How does an antibody grip a strand lined with acidic side chains and interrupted by an arginine? It has to accommodate both charges while pairing with exposed backbone. That is the problem posed by this site on a sulfurtransferase TusA family protein from Halocatena marina.

Target: MTTHKTAEVLDTTGQNCPMPVVKTKQTIDQLEEGAILEVLATDPGSMSDLAGWAAATSDVELIEQDERSEIFTHYVRKTDS

Starting antibody Fv: VH: QVQLVQSGAEVKKPGSSVKVSCKASGGTISRLLISWVRQAPGQGLEWMGWIRPSRGQENYAQKFQGRVIITADESSNTAYMELNSLKSEDTAVYYCAKGAVTYSANRLTILGFYLDIWGQGTMVTVSS VL: DIVLTQTPLSLPVSLGDQASISCRSSQSLVDSNGRTFLHWYLQKPGQSPKLLIYKVSNRDSGVPDRFSGSGSGTDFTLKISRVEAEDLGVYFCSQVTYSNTLTFGAGTKLELK

Predicted complex (target, then binder):
Amino acid sequence: MTTHKTAEVLDTTGQNCPMPVVKTKQTIDQLEEGAILEVLATDPGSMSDLAGWAAATSDVELIEQDERSEIFTHYVRKTDS
Amino acid sequence: QVQLVQSGAEVKKPGSSVKVSCKASGGTISRLLISWVRQAPGQGLEWMGWIRPSRGQENYAQKFQGRVIITADESSNTAYMELNSLKSEDTAVYYCAKGAVTYSANRLTILGFYLDIWGQGTMVTVSS
Amino acid sequence: DIVLTQTPLSLPVSLGDQASISCRSSQSLVDSNGRTFLHWYLQKPGQSPKLLIYKVSNRDSGVPDRFSGSGSGTDFTLKISRVEAEDLGVYFCSQVTYSNTLTFGAGTKLELK
Repeated sequence: MTTHKTAEVLDTTGQNCPMPVVKTKQTIDQLEEGAILEVLATDPGSMSDLAGWAAATSDVELIEQDERSEIFTHYVRKTDS
Repeated sequence: QVQLVQSGAEVKKPGSSVKVSCKASGGTISRLLISWVRQAPGQGLEWMGWIRPSRGQENYAQKFQGRVIITADESSNTAYMELNSLKSEDTAVYYCAKGAVTYSANRLTILGFYLDIWGQGTMVTVSS
Repeated sequence: DIVLTQTPLSLPVSLGDQASISCRSSQSLVDSNGRTFLHWYLQKPGQSPKLLIYKVSNRDSGVPDRFSGSGSGTDFTLKISRVEAEDLGVYFCSQVTYSNTLTFGAGTKLELK
């Protein structure tokens, strides 16, 4: 009973903007509708960048964002268009 | 790695106040959620409140509203908890702890948190 | 206010036993988006509490896989498959409400028979 069933974990730690968004888009484009991608990042800019990207993108939904010990985790769902 | 180091034990008289410090290292206090929890001898854990300094946000347990003040000083990287009008039943170990926080993407609000790093605790004894 | 009720309050065991601790919430902890902020802490004698399991079932770093958390809605369980001496202490469940207030269960003391 986890908070989210994730299809894949994408590690973008150590990478600066825009790389977390770029890699998230590349990865989620390969996933099936309904899948949830867990994205790990260390750049605090990823919080606003992924939120802005998801808001502007019709086939994804940003579900939530975690912050723990300088690690940011973004949960992104592939939605239908 | 964030670490939290608290000030030493204190003995206080009823009616006085105490201010316990919580110094962070390996992280910036203003970017953290810092919560205060106390434990009376032989008792369970009791949440008092939390602060998010960079966001200007704070929240207090109803039991402590009006008696507790939680603050942070960015220049010393230290959070503080001040408890006023002390009574003997305020005798407890006081912990600071940092939150791991989940945010809503749409509104950037807190959905929940858990306390992942704890200070060592500060014994406060209230006696005449 | 949400009340967490832990049972049992004292759990005497022999080393190697399986142990099971219940945490029951006065209200459902699942929000409209399926999120549940129910956590478990272990406080060993003379120590600060330490995070054990977060968000129902996620083990914190360094927590052995003999610990597992489960549950949904109002009923949550922490299990220890084979109790070891370092597992003794008091276990607290905890939750955060939509108003971002934190509550704890009263604790379950895991102790030797």

All structures and binding effects here come from computer models and their evaluation, not from experiment. Numbering runs sequentially along each chain. Antibody residues are marked heavy or light, and the rest are the target's. Each variant is compared with the parent sequence, the best design so far.

What follows from heavy G27Q/Y114L with light Y54P/D60Y? Heavy Gly27 has no steady contact, while Arg68 lies against heavy Tyr114, grazes light Tyr54 and forms a salt bridge with light Asp60.

Result: Predicted affinity decreases sharply, and no reliable complex emerges. Disturbing three neighbors of Arg68 at once may be responsible.

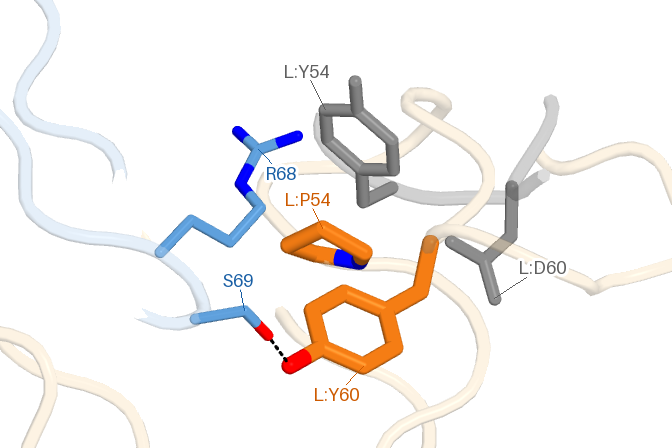
Light D60Y/Y54P near Arg68 and Ser69, with old side chains gray, new ones orange and target residues blue. The close-ups each come from a single predicted structure, whose polar contacts are dashed; the text counts only contacts that most of the models share.

How does heavy Y103N/D116N with light S57N fare? In CDR-H3, heavy Tyr103 rests on Met47, pairs backbones with Gln65 and hydrogen-bonds to Glu67, while heavy Asp116 bridges to Arg68. Light Ser57 bonds to the backbone of Met1 and Thr2.

Result: The variant is far inferior by the score, with an uncertain binding mode. Losing both an aromatic ring and a charge plausibly costs too much.

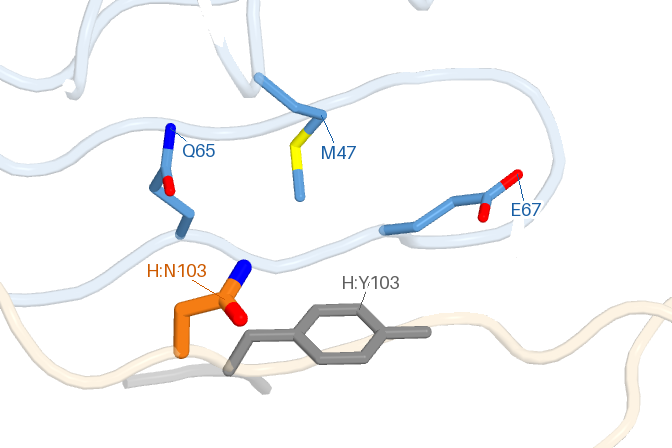
Heavy Y103N with Met47, Gln65 and Glu67.

What about heavy V101Y/L111M with light S57V? Heavy Val101 pairs backbones with Glu67, heavy Leu111 brushes Glu64, and light Ser57 holds the target's N-terminus.

Result: By the model, binding is much less likely, and the antibody finds no clear placement. Tyrosine may crowd the backbone pairing, and valine lacks serine's hydroxyl.

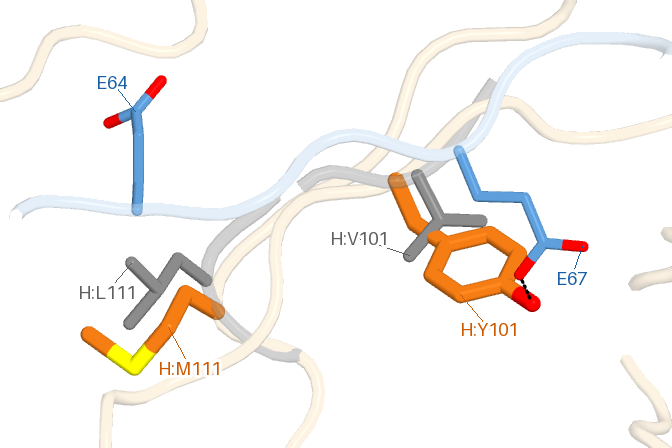
Heavy V101Y/L111M beside Glu64 and Glu67.

What does heavy Y103M/D116A do? It replaces the ring on Met47 and one of the acids on Arg68.

Result: Predicted affinity decreases steeply, leaving no trustworthy pose. Methionine cannot supply tyrosine's hydroxyl, nor alanine a charge, though the two effects cannot be separated.

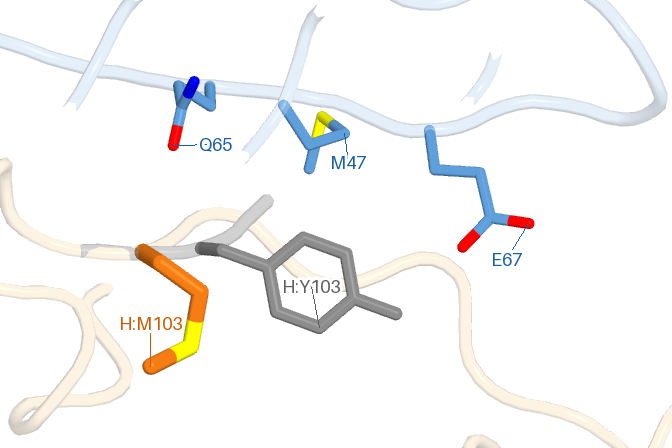
Heavy Y103M with Met47, Gln65 and Glu67.

Consider heavy A105M with light N58H. Heavy Ala105 sits against Leu62, and light Asn58 skims Thr2. What happens?

Result: This variant is inferior by the score and docks ambiguously. Methionine may be too long where CDR-H3 meets the strand.

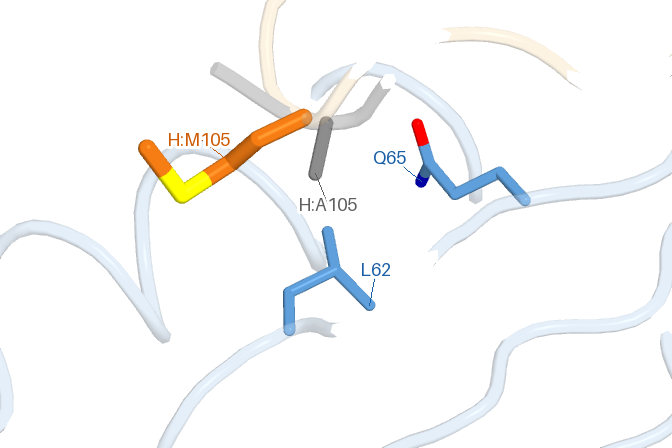
Heavy A105M near Leu62 and Gln65.

How does heavy V101I/R107H with light D60E compare? Heavy Val101 pairs with Glu67, heavy Arg107 has no stable partner, and light Asp60 bridges to Arg68.

Result: Predicted affinity increases, and this becomes the parent sequence. Heavy Ile101 and light Glu60 preserve the old bonds, and heavy His107 settles on Met47 and Ser48. Heavy Tyr103 gains packing on Glu67, while heavy Thr102 and heavy Tyr114 lose theirs on Asp66 and Arg68. No single mutation can be credited.

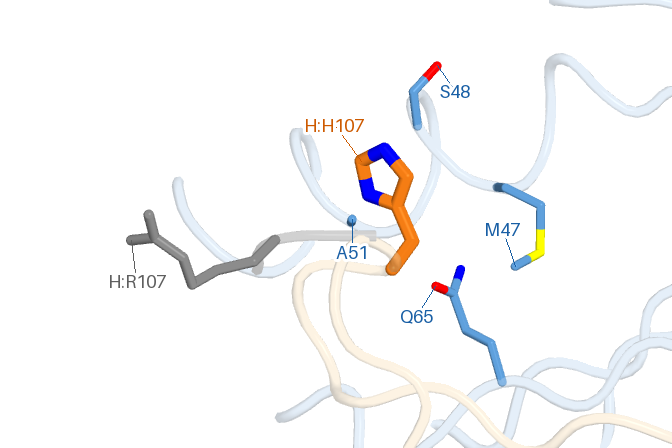
Heavy R107H near Met47, Ser48, Ala51 and Gln65, with the old binder laid onto the new pose.

What is the effect of heavy G27H/H107T? Heavy Gly27 grazes Glu70, and heavy His107 lies on Met47 and Ser48.

Result: The score is essentially unchanged, so the parent sequence stays. Heavy His27 reaches Ser69, while heavy Thr107 makes no lasting contact. Either the changes cancel or neither matters much.

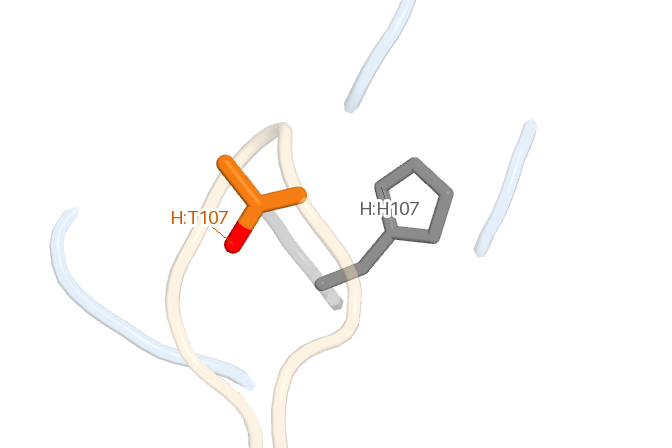
Heavy H107T, with the old binder laid onto the new pose and no target residue near enough to draw.

What comes of heavy I101Y with light G34W/E60D? Heavy Ile101 pairs with Glu67, light Gly34 just reaches Met1, and light Glu60 bridges to Arg68.

Result: The model finds binding far less likely and offers no dependable pose. Tyrosine at heavy 101 is again suspect, as is tryptophan in a glycine's space.

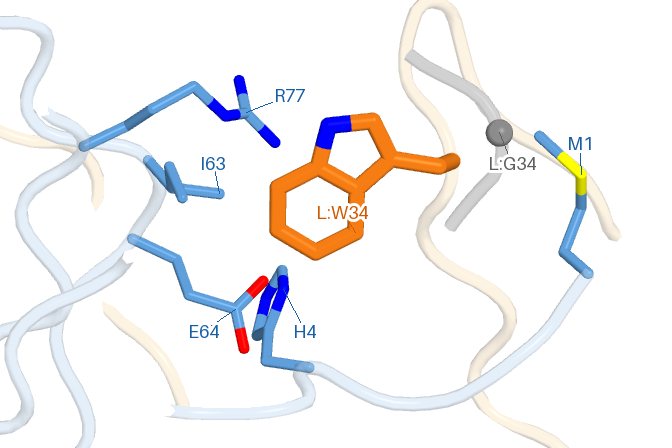
Light G34W laid onto the earlier pose, near Met1, His4, Ile63, Glu64 and Arg77.

And heavy I101V/N106T/D116N with light S57G? Heavy Ile101 binds Glu67 and heavy Asp116 binds Arg68, whereas heavy Asn106 and light Ser57 have no steady partners here.

Result: A large decrease in predicted affinity comes with an unresolved interface. Valine paired with Glu67 in the starting design, so neutralizing heavy Asp116 is the likelier cause.

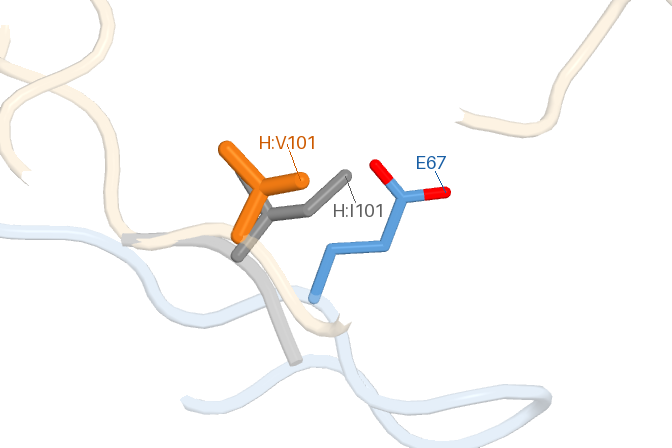
Heavy I101V beside Glu67.

What does heavy G27D/G99R with light E60T bring? Heavy Gly27 and heavy Gly99 lightly touch Glu70 and Glu67, respectively, and light Glu60 pairs with Arg68.

Result: By the score it is greatly inferior, with no convincing complex. Arginine may not fit at the base of CDR-H3, and threonine cannot form a salt bridge.

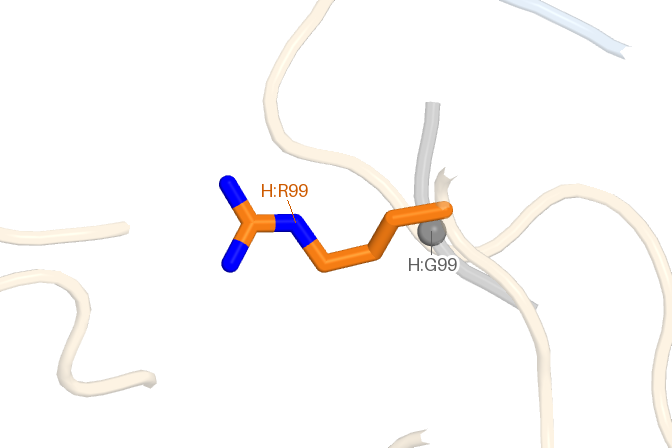
Heavy G99R laid onto the earlier pose, with no target residue near enough to draw.

How does heavy Y114D with light Y98S perform? Heavy Tyr114 now only brushes Arg68, and light Tyr98 has no regular contact.

Result: It is more likely to bind, by the model, and both mutations are kept. Heavy Asp114 forms a salt bridge with Arg68, the probable benefit, since light Ser98 stays out of contact. Light Tyr54 now rests on that arginine, although heavy Asp116 loses its packing there, heavy Tyr103 its packing on Glu67, and heavy Lys98 its bond to Ser69.

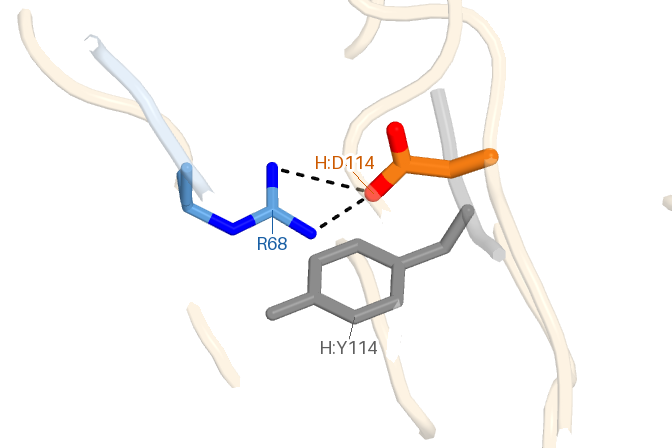
Heavy Y114D beside Arg68.

What about heavy A105G with light N58Q? Heavy Ala105 leans on Leu62, and light Asn58 grazes Thr2 and Thr3.

Result: Superior by the score, this is the new parent sequence. Heavy Gly105 lightly touches Ala51, Leu62, Ile63 and Glu64, while light Gln58 behaves as before. Dropping the methyl group may let the loop approach the strand, consistent with the methionine variant.

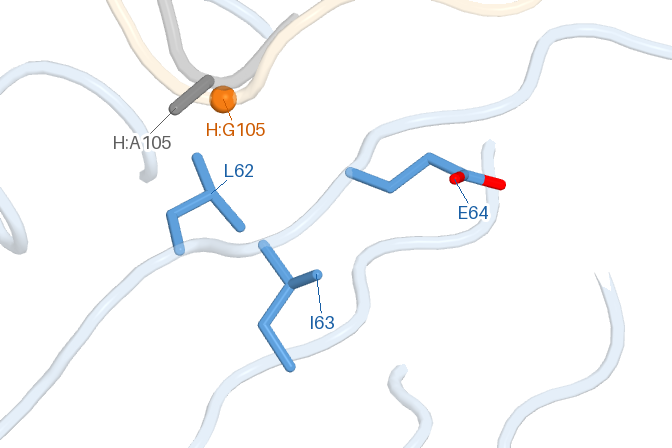
Heavy A105G alongside Leu62, Ile63 and Glu64.

What follows from heavy R31S/A100M? Heavy Arg31 lies against Pro44, and heavy Ala100 against Arg68.

Result: Predicted affinity decreases, and the variant is set aside. Heavy Met100 adds contact with Asp66 and heavy Asp116 regains a bridge to Arg68, but heavy Ser31 loses Pro44 and heavy Tyr103 stops packing on Gln65. Those losses, and one less positive charge near an acidic surface, may outweigh the gains.

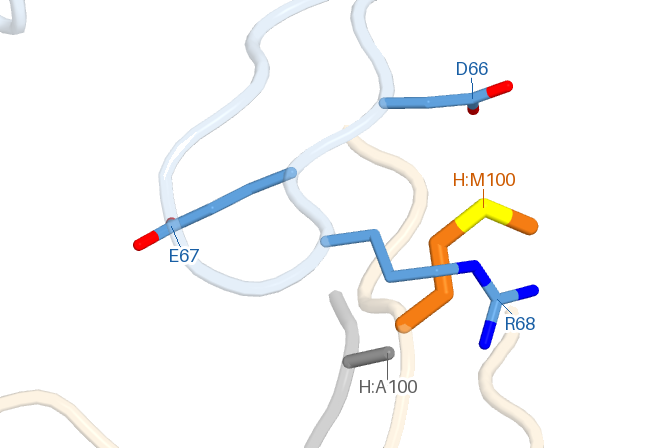
Heavy A100M with Asp66, Glu67 and Arg68.

How does heavy L32F/N106R/H107T/D116E compare? Heavy Asp116 is only loosely touching Arg68 and Ser69, and the other three residues have no steady contact.

Result: Binding is more likely by the model, and all four mutations carry forward. Heavy Arg106 bridges to Glu61, and heavy Glu116 lies along Arg68 and hydrogen-bonds to Ser69's side chain and backbone. Heavy Phe32 grazes Glu70, heavy Val2 packs against it, and heavy Thr107 remains free. The new charge pair and glutamate's longer reach probably both contribute.

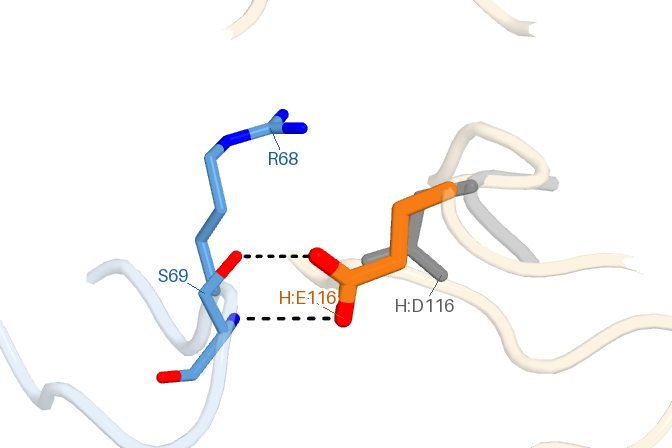
Heavy D116E with Arg68 and Ser69.

What does light Q58N/E60D do? Light Gln58 skims Thr3, and light Glu60 bridges to Arg68.

Result: Predicted affinity holds about level, and the parent sequence is retained. Both shorter side chains lose contact, so this bridge seems dispensable, perhaps because heavy Asp114 also pairs with Arg68.

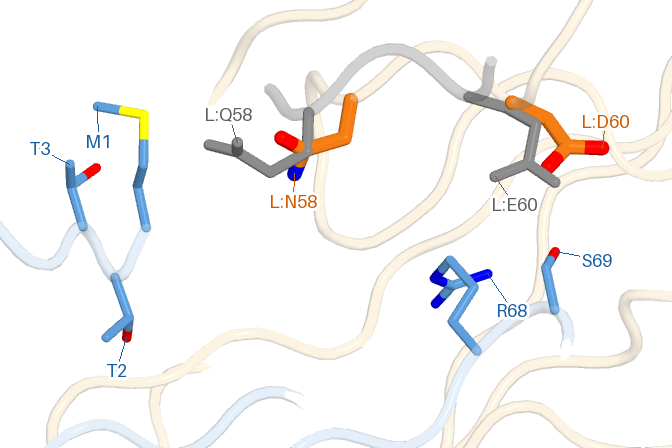
Light Q58N/E60D with Met1, Thr2, Thr3, Arg68 and Ser69.

The best design is the heavy L32F/N106R/H107T/D116E variant, far superior to the start by the score and with a confidently modelled interface.

Its sequence: VH: QVQLVQSGAEVKKPGSSVKVSCKASGGTISRFLISWVRQAPGQGLEWMGWIRPSRGQENYAQKFQGRVIITADESSNTAYMELNSLKSEDTAVYYCAKGAITYSGRTLTILGFDLEIWGQGTMVTVSS VL: DIVLTQTPLSLPVSLGDQASISCRSSQSLVDSNGRTFLHWYLQKPGQSPKLLIYKVSQRESGVPDRFSGSGSGTDFTLKISRVEAEDLGVYFCSQVTSSNTLTFGAGTKLELK

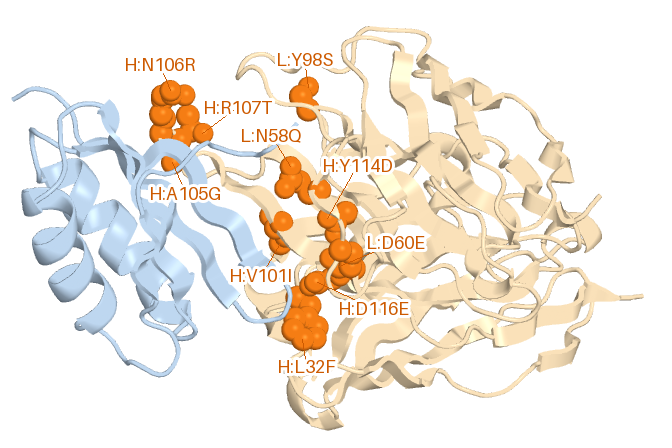
The final complex, with the target pale blue, the binder pale orange and side chains that differ from the start as orange spheres.

The predictions favor a CDR-H3 that pairs backbones with the target strand: heavy Ile101 with Glu67, heavy Tyr103 with Gln65, and heavy Gly105 with Ile63, with the tyrosine ring covering Met47. They favor positive side chains facing the acids: heavy Arg106 at Glu61, heavy Arg31 at Glu67, heavy Lys98 at Glu70, light Arg35 at Glu64, and light Lys55 at Glu64 and Asp66. Around Arg68 they favor acids at heavy 114 and 116, with light Glu60 apparently optional. Although these mutations were only tried in combination, the predictions argue against bulky side chains at heavy 99, 101 and 105, replacing heavy Tyr103 or heavy Arg31, and neutralizing heavy 116.